A tryptophan on one helix of the target, with a phenylalanine beside it, marked the site studied here. Hydrophobic side chains from neighboring helices extended the patch, and polar loops bordered it. The target was an AcrR family transcriptional regulator from Spirosomataceae, and the binder was a helical minibinder of 85 residues. All structures and outcomes were computed, and none was tested by experiment.

Target sequence: MKSKQIHIIEKAMSLFAKQGIKAVTMDEISIKCELSKKTIYEYFINKSALVENVVKHLLSETERYIRVCPSISPNAISEIRYYFQYLEVNVLAISPMFYHDLMQYNSAYQLLLQFTDEKIYAFLMQNIIRGQTENIYRSNTELIIKVHIWFIKKMMSDVSFQVEVDRINFFSCSNDAFLRSLLNNNGQKMALKKDVF

Starting binder: MEEEEEEEEEKEILLEHLINLVWNLAKRKGVPESEGEEFMKYARKKAKDPFLSIFSSGLSNWKRFMKFLYKLIEEFQKEKEKEKK

Predicted structure:
């Protein structure tokens, strides 16, 4: 059973994902939720509190996915490709204006940065260990994880990627280069055979 | 000794990574696949020091980094246009 709190978070997220945060008023959220502003304020003291909880929800869904991703993936290459697909569909599909506006909501923005630096980083390190154990990844690749994390953080919020095609194209190009940098000779052969492109 | 060899290998892997990135971008900007080996040699020559400094110099300006990537592609394309004349 969905709580009213979750209902408000999901409706607010749907508006923020399209328009960014600044452009969406509490009035618009109340209309979308089919609830009074009074009711919304009973759950969230202000817009900043709602924004923080929207971000927590997004990060919770992402953490759930990366937790199960290894078990549903036949190998390290498939695992990281599933991760790339998840980010493209569920994170980069959200308007860059959302992430740009988020920088003005310091507590919520810090949650996003901390999650990326800690949870995403840990997921990628485990993927590297898995691929090395499977003898499809090379060694000495930890530095490029840090570069990938840096790219992700910048690419999400940089509105200079005004055309979504450019942002998605850069993400795709970066992901391909990142995977290729992980692969040993065995992994390169496996990636070509399993390439869905 | 081993630590120095591992550091150099890690730097080479970083360079390979960033060269592959800029090549992927170049393809999307219209550089034909047939020019790939030439592009990779060009990019490695022009970008080695800037790319290797990405973590050591604290490359802090994302816009400058992105401008460098596209400038590298643009300059290669200009050189190929001159060769057609």
């Amino acid at each position: 059973m969905k709580s009213k709190q979750i209902h408000i978070i999901e409706k607010a997220m749907s508006l923020f994902a399209k328009q960014g945060i600044k452009a969406v008023t509490m009035d618009e959220i109340s209309i979308k939720c089919e609830l009074s502003k009074k009711t919304i304020y009973e759950y969230f003291i202000n817009k900043s509190a709602l924004v923080e909880n929207v971000v927590k929800h997004l990060l919770s869904e992402t953490e759930r996915y990366i937790r199960v991703c290894p078990s549903i993936s036949p190998n390290a290459i498939s695992e990281i490709r599933y991760y790339f697909q998840y980010l493209e569909v569920n994170v980069l599909a959200i308007s860059p204006m959302f992430y740009h506006d988020l920088m003005q909501y310091n507590s919520a923005y810090q949650l996003l940065l901390q999650f990326t630096d800690e949870k995403i980083y840990a997921f990628l390190m485990q993927n590297i260990i898995r691929g090395q154990t499977e003898n499809i990844y090379r060694s000495n690749t930890e530095l490029i994880i840090k570069v990938h994390i840096w790219f992700i953080k910048k690419m999400m919020s940089d509105v200079s990627f005004q055309v979504e095609v450019d942002r998605i194209n850069f993400f795709s190009c970066s992901n391909d280069a990142f995977l290729r940098s992980l692969l040993n000779n065995n992994g390169q052969k496996m990636a070509l055979k399993k390439d869905v492109f | 000794m081993e630590e120095e060899e591992e550091e150099e290998e890690e730097k080479e892997i970083l360079l390979e990574h960033l060269i592959n990135l800029v090549w992927n971008l170049a393809k999307r900007k219209g550089v034909p696949e047939s020019e790939g080996e030439e592009f990779m040699k060009y990019a490695r020559k022009k970008a080695k020091d800037p790319f290797l400094s990405i973590f050591s110099s604290g490359l802090s300006n994302w816009k400058r980094f992105m401008k460098f990537l596209y400038k590298l592609i643009e300059e290669f394309q200009k050189e190929k246009e001159k060769e057609k004349k």

Residues numbered above 100 belong to the target, and the rest to the binder. At the start, the binder's first helix ran from the target's Asn140 to its Asn169, the second touched Leu143, Val147 and Trp150, and the third lay against Trp150, Phe151, Phe161 and Phe170. Each trial altered the working design, meaning the best so far, and was compared with it.

Under Glu16Asp/Trp62His/Met66Trp, the first trial, predicted binding was far worse. Glu16 had formed a salt bridge with Arg138. On the third helix, Trp62 had nestled among the target's aromatic rings and hydrogen bonded to Asp158, while Met66 had rested on Phe161 and Phe170. The variant could not be placed reliably on the target. Shrinking one side chain while enlarging its neighbor may have spoiled the fit, but no single change could be blamed.

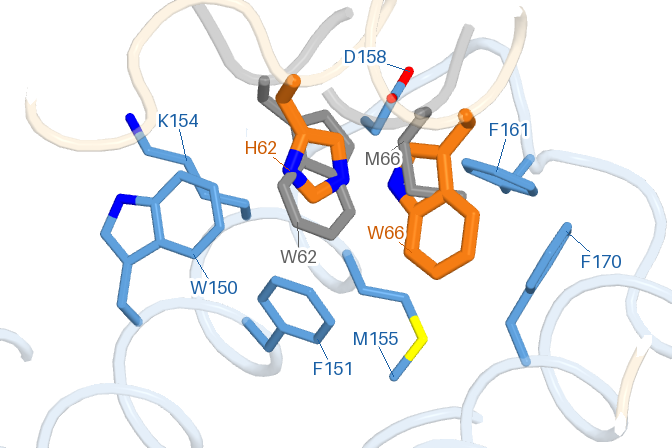
Trp62His and Met66Trp near Trp150, Phe151, Phe161 and Phe170, with old side chains gray, new ones orange and target residues blue. Dashes in these pictures mark polar contacts in a single prediction; the description keeps to bonds found in a majority of the models.

What was modeled next was Glu9Arg/Leu14Thr/Phe65Leu, and it appeared to impair binding severely. On the first helix, Glu9 had hydrogen bonded to Asn140 and Leu14 had leaned on Leu143, while Phe65 on the third had met Trp150 and Phe151. With separate parts of the interface altered together and no dependable arrangement of the complex, the cause remained open.

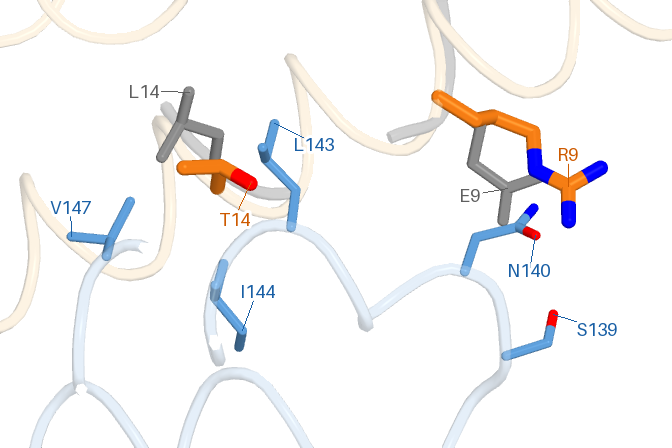
Leu14Thr and Glu9Arg laid onto the earlier pose, near the target's Asn140, Leu143 and Val147.

The outcome of Trp62Arg was a large loss of predicted binding. The tryptophan had touched Trp150, Phe151, Lys154, Asp158, Phe161 and Phe170, and without it the binder found no convincing position. Arginine could in principle have paired with Asp158, but it lacks the broad nonpolar face of an indole and would have brought positive charge near Lys154. This pocket seemed to need a large hydrophobic ring.

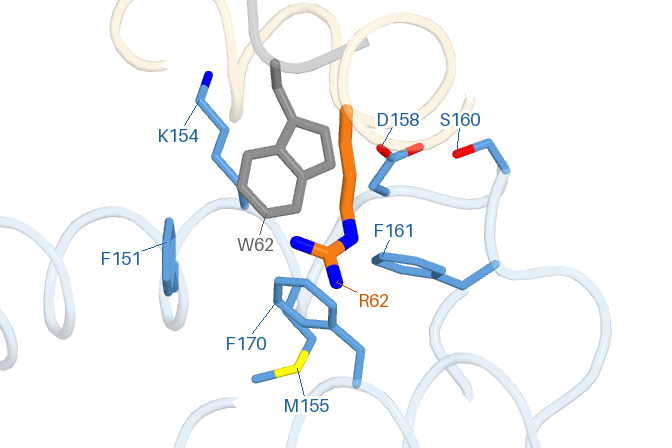
Trp62Arg laid onto the earlier pose, among the target's Phe151, Lys154, Asp158 and Phe161.

The consequence of Arg28Asp was stronger predicted binding. Late in the first helix, the arginine had hydrogen bonded to Asn169 and Ser172 and touched Cys173. Aspartate kept only the bond to Asn169, while Met66 gained contact with Val165. These contacts did not readily explain the gain, though the spot may have suited a shorter side chain without positive charge. Asp28 entered the working design.

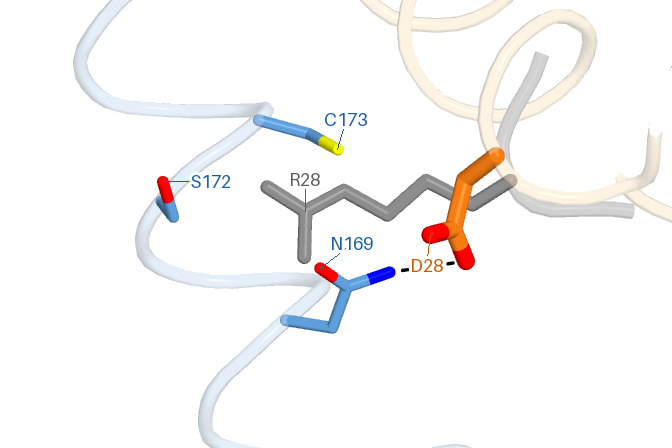
Arg28Asp beside the target's Asn169, Ser172 and Cys173.

The set Glu6Asn/Leu21Tyr/Trp62Glu underperformed the working design by a wide margin in the prediction. Glu6 had only grazed Asn140, but Leu21, midway along the first helix, had fitted against Phe151, Phe170, Cys173 and Ser174, and Trp62 had filled the aromatic pocket. No trustworthy complex emerged. A carboxylate in that pocket was a plausible cause, given the result with arginine, although the other changes could have contributed.

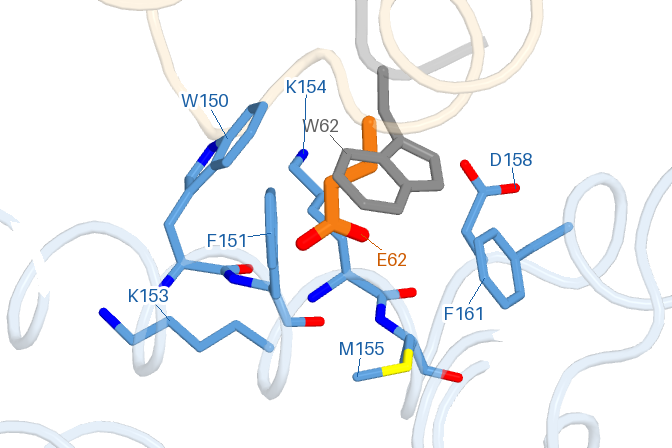
Trp62Glu laid onto the earlier pose, near the target's Trp150, Phe151, Lys154 and Asp158.

Predicted affinity after Ile13Tyr/Asn20Gln/Phe55Val stood far below that of the working design. Ile13 had touched Arg138, Asn140 and Ile144, whereas tyrosine reached only Arg138. Gln20 kept the contact with Ala177 and added Arg180. On the second helix, valine lost the hold that Phe55 had had on Val147. Glu10 also parted from Leu143 and Glu16 from Arg138, suggesting that the changes together had loosened the first helix from the target.

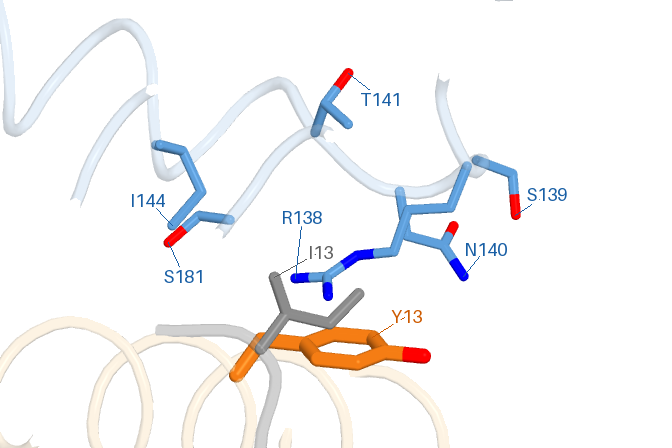
Ile13Tyr beside the target's Arg138, Asn140 and Ile144.

Under Glu9Arg/Leu14Lys/Phe65Leu, computed binding was much worse. The original residues had engaged Asn140, Leu143 and the Trp150 and Phe151 pair, respectively, and the variant's placement was too uncertain to give new contacts. This set differed from the second trial's only in putting lysine rather than threonine at position 14. Both are poorer partners than leucine for the nonpolar Leu143, but the two shared changes clouded that reading.

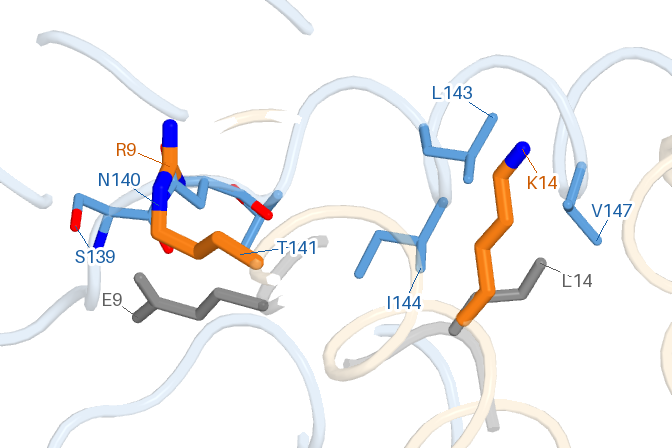
Leu14Lys and Glu9Arg laid onto the earlier pose, near the target's Asn140, Leu143 and Ile144.

When Glu16Asp was modeled alone, it appeared to impair binding. Glutamate had reached from the first helix to pair with Arg138, whereas aspartate, one methylene shorter, made no lasting contact. Elsewhere, Glu9 lost its hydrogen bond to Asn140 and Tyr70 its contact with Val165. Keeping the charge was thus not enough to keep the salt bridge, though the setback might also have come from these other losses.

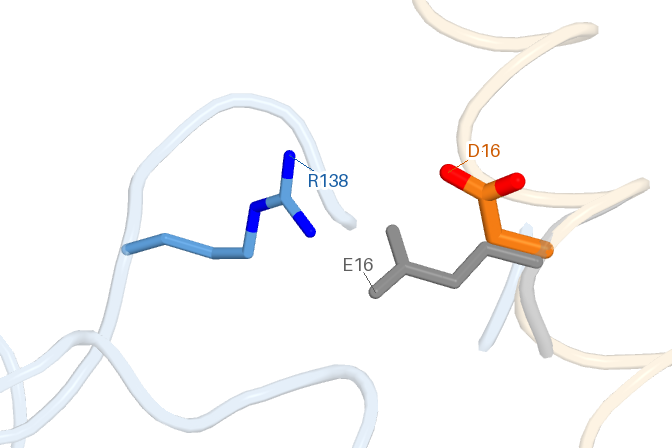
Glu16Asp beside the target's Arg138.

The outcome of Glu16Ala/Leu21Arg/Phe65Tyr was a steep loss of predicted binding. The changes removed the partner of Arg138, put a charge where Leu21 had lain against Phe151 and Phe170, and added a hydroxyl to the ring facing Trp150. The binder had no well-defined position afterward. Burying arginine is costly, which made position 21 a reasonable but unproven suspect.

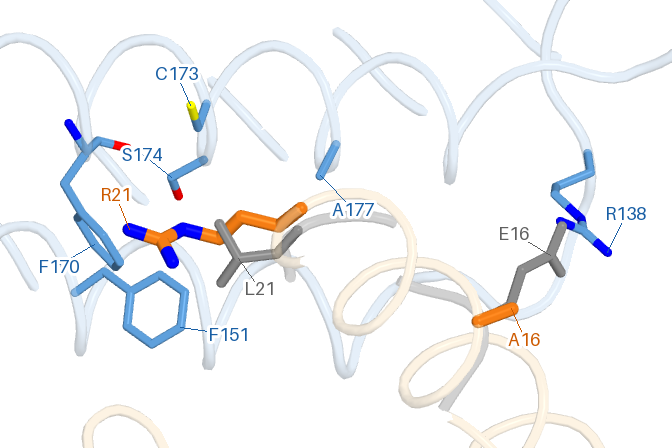
Leu21Arg and Glu16Ala laid onto the earlier pose, near the target's Arg138, Phe151, Phe170 and Cys173.

The consequence of Leu59Lys was weaker predicted binding. From the loop between the binder's second and third helices, leucine had rested on Trp150, while lysine found no steady partner. Met66 also left Val165, and new contacts from Leu14 to Val147 and Leu18 to Phe151 did not make up the difference. The target's tryptophan appeared to prefer a nonpolar cover.

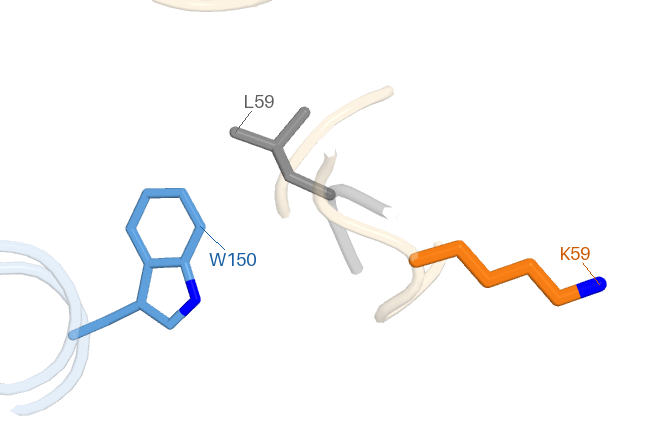
Leu59Lys beside the target's Trp150.

In the prediction, Leu14Glu fell far short of the working design. Leucine had made hydrophobic contact with Leu143, and the glutamate variant could not be docked with any certainty. A charged group there would probably have had to shed water with little in return. This single change showed that position 14 was sensitive, and made it a likelier contributor to the losses seen with threonine and lysine.

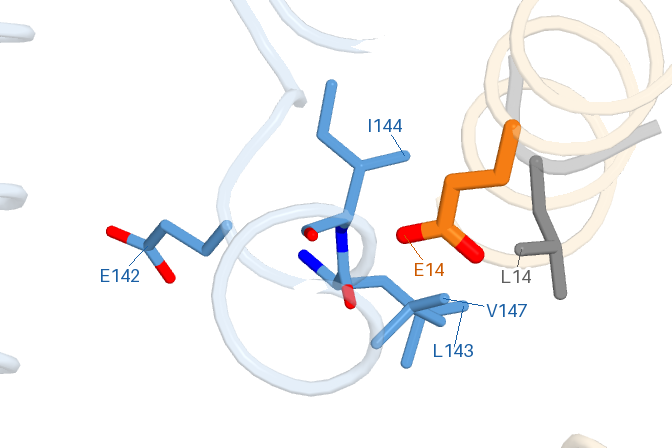
Leu14Glu laid onto the earlier pose, near the target's Glu142, Leu143 and Val147.

Computed affinity after Glu10Val/Leu14Ile/Phe55Gln lay far below that of the working design. Glu10 had touched Leu143 and hydrogen bonded to its backbone, Leu14 had met the same residue, and Phe55 had covered Val147. No reliable structure showed what replaced these contacts. Valine and isoleucine branch close to the backbone and suit helices less well, and glutamine is polar, so any of the three might have hurt.

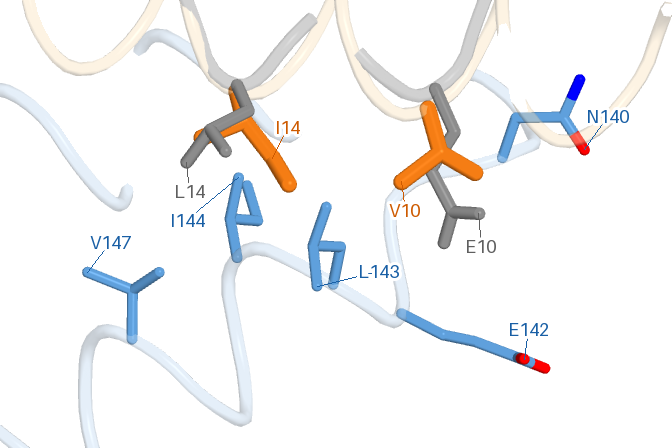
Leu14Ile and Glu10Val laid onto the earlier pose, near the target's Asn140, Leu143 and Val147.

Under His17Ala, predicted binding was far worse. From the middle of the first helix, histidine had reached among Ile144, Ala177, Phe178 and Ser181, hydrogen bonding to Ser181 and the backbone of Ala177. Alanine merely brushed Ala177 and Ser181, and both the Glu10 hydrogen bond to Leu143 and the Glu16 salt bridge disappeared. Removing the ring probably left a hollow that unsettled the neighboring contacts.

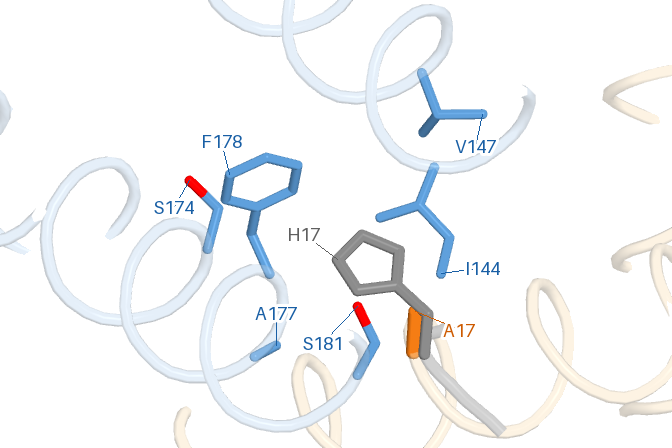
His17Ala among the target's Ile144, Ala177, Phe178 and Ser181.

The next change modeled was His17Phe, and it appeared to enhance binding. Phenylalanine kept the contacts with Ile144, Ala177 and Phe178 and extended to Val147 and Phe151. The histidine's side-chain hydrogen bonding was gone, although a backbone hydrogen bond linked the position to Ser181. Ile13 gained Thr141, and Met66 lost Val165. Read alongside alanine, this suggested that filling the largely nonpolar pocket mattered more than offering it polar atoms. Phe17 was carried forward.

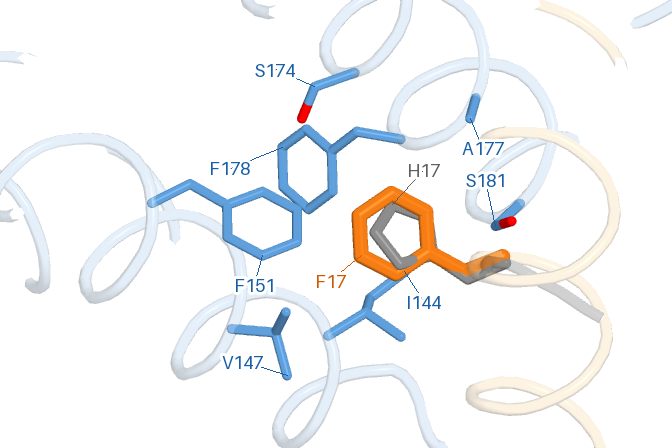
His17Phe among the target's Ile144, Val147, Phe151, Ala177 and Phe178.

The set Asp28Leu/Phe65Leu/Tyr70Phe was predicted to outperform the working design. Leu28 exchanged a hydrogen bond to Asn169 for packing against Asn169 and Cys173, and Leu65 retained Trp150 and Phe151. On the third helix, Tyr70 had only skimmed Phe170, whereas Phe70 settled against the target's loop at Glu164 and Val165. Lys29 gained a salt bridge with Glu164, and Glu6 and Glu10 met Asn140. In exchange, Ile13 left Thr141, and the hydrogen bonds from Glu10 to Leu143 and Phe17 to Ser181 were lost.

Better packing near the Glu164 loop may have driven the gain, but no change could be credited alone. All three were kept. Since leucine was tolerated at position 65 here, it became a less likely cause of the earlier losses that included it.

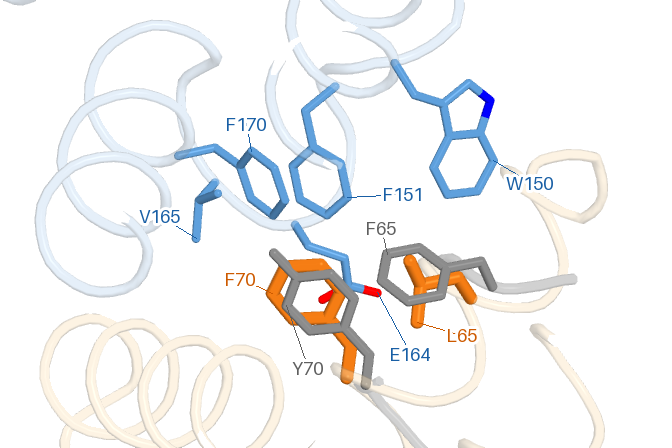
Phe65Leu and Tyr70Phe near the target's Trp150, Phe151, Glu164 and Val165.

Predicted affinity after Ile13Tyr/Asn20Asp/Leu21Tyr stood far below that of the working design. Tyr13 kept Arg138 and added Ile144 and Ser181, and Asp20 traded Ala177 for a salt bridge with Arg180. Tyr21 stayed on Phe151 but left Cys173 and Ser174 for Ala177 and a hydrogen bond to His148. The binder shifted, and Glu6 and Glu9 lost Asn140. The bulkier rings may have pushed the helix out of register, so that attractive new contacts came with a poorer overall fit.

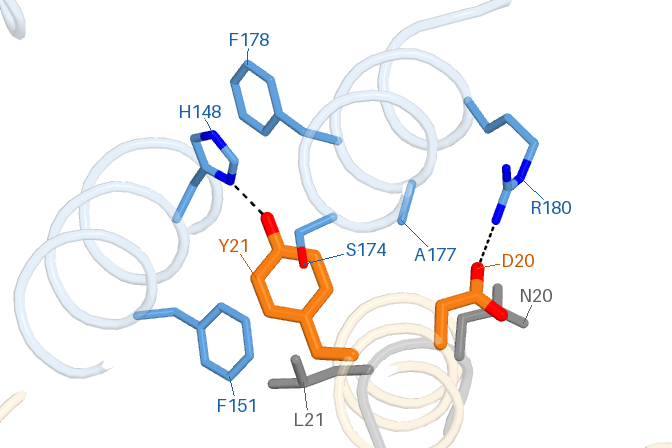
Leu21Tyr and Asn20Asp near the target's His148, Phe151 and Arg180, with the old binder laid onto the new pose.

Under Phe70Met, modeled binding was worse. The ring had lain against Glu164 and Val165, whereas methionine touched Val163 instead. Leu69 also lost Phe170, and Glu6 lost Asn140. A flexible chain may have supported this loop less well than a flat, rigid ring, even though both were hydrophobic.

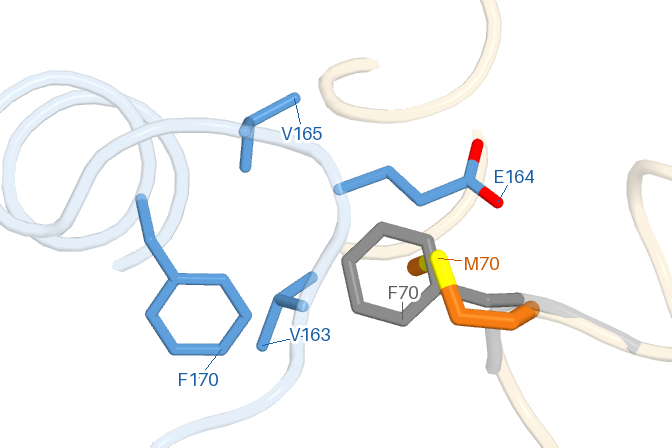
Phe70Met near the target's Val163, Glu164, Val165 and Phe170.

When Glu16Asn was modeled, it appeared to leave binding about the same. Asparagine made no persistent contact and Glu6 lost Asn140, but Glu9 took over the salt bridge with Arg138. That replacement, which had not been seen with aspartate, might explain the different outcomes, although the two were tried on different working designs. Glu16 was retained.

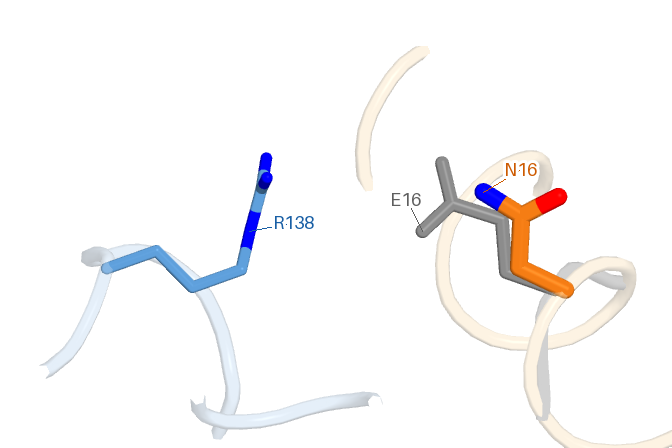
Glu16Asn beside the target's Arg138.

The best design overall came from the fifteenth trial and carried His17Phe/Arg28Leu/Phe65Leu/Tyr70Phe relative to the start. It was predicted to bind far better than the starting binder, with a confidently modeled interface.

Final binder: MEEEEEEEEEKEILLEFLINLVWNLAKLKGVPESEGEEFMKYARKKAKDPFLSIFSSGLSNWKRLMKFLFKLIEEFQKEKEKEKK

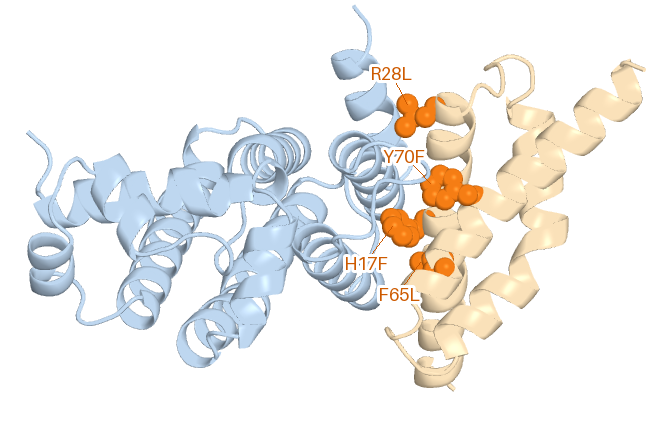
The final complex, with the target pale blue, the binder pale orange and side chains that differ from the start as orange spheres.

Taken together, the predictions favored a binder that filled the target's hydrophobic surface with well-fitted nonpolar side chains. The clearest preferences were phenylalanine at binder position 17, among Ile144, Val147, Phe151 and Phe178, tryptophan at 62 in the aromatic pocket beside Trp150, and leucine at 14 against Leu143. Leucine at 59 over Trp150 and phenylalanine at 70 against Glu164 and Val165 supported this core. Leucines at 21, 28 and 65 belonged to the favored design too, though their evidence came only from combined changes.

At the polar rim, the predictions favored an acidic side chain able to reach Arg138, from position 16 or possibly 9, and something shorter than arginine at 28. They disfavored charge at 14, 59 or 62, a very small residue at 17 and methionine at 70. With less certainty, they also argued against tyrosine at 13 and against tyrosine or arginine at 21.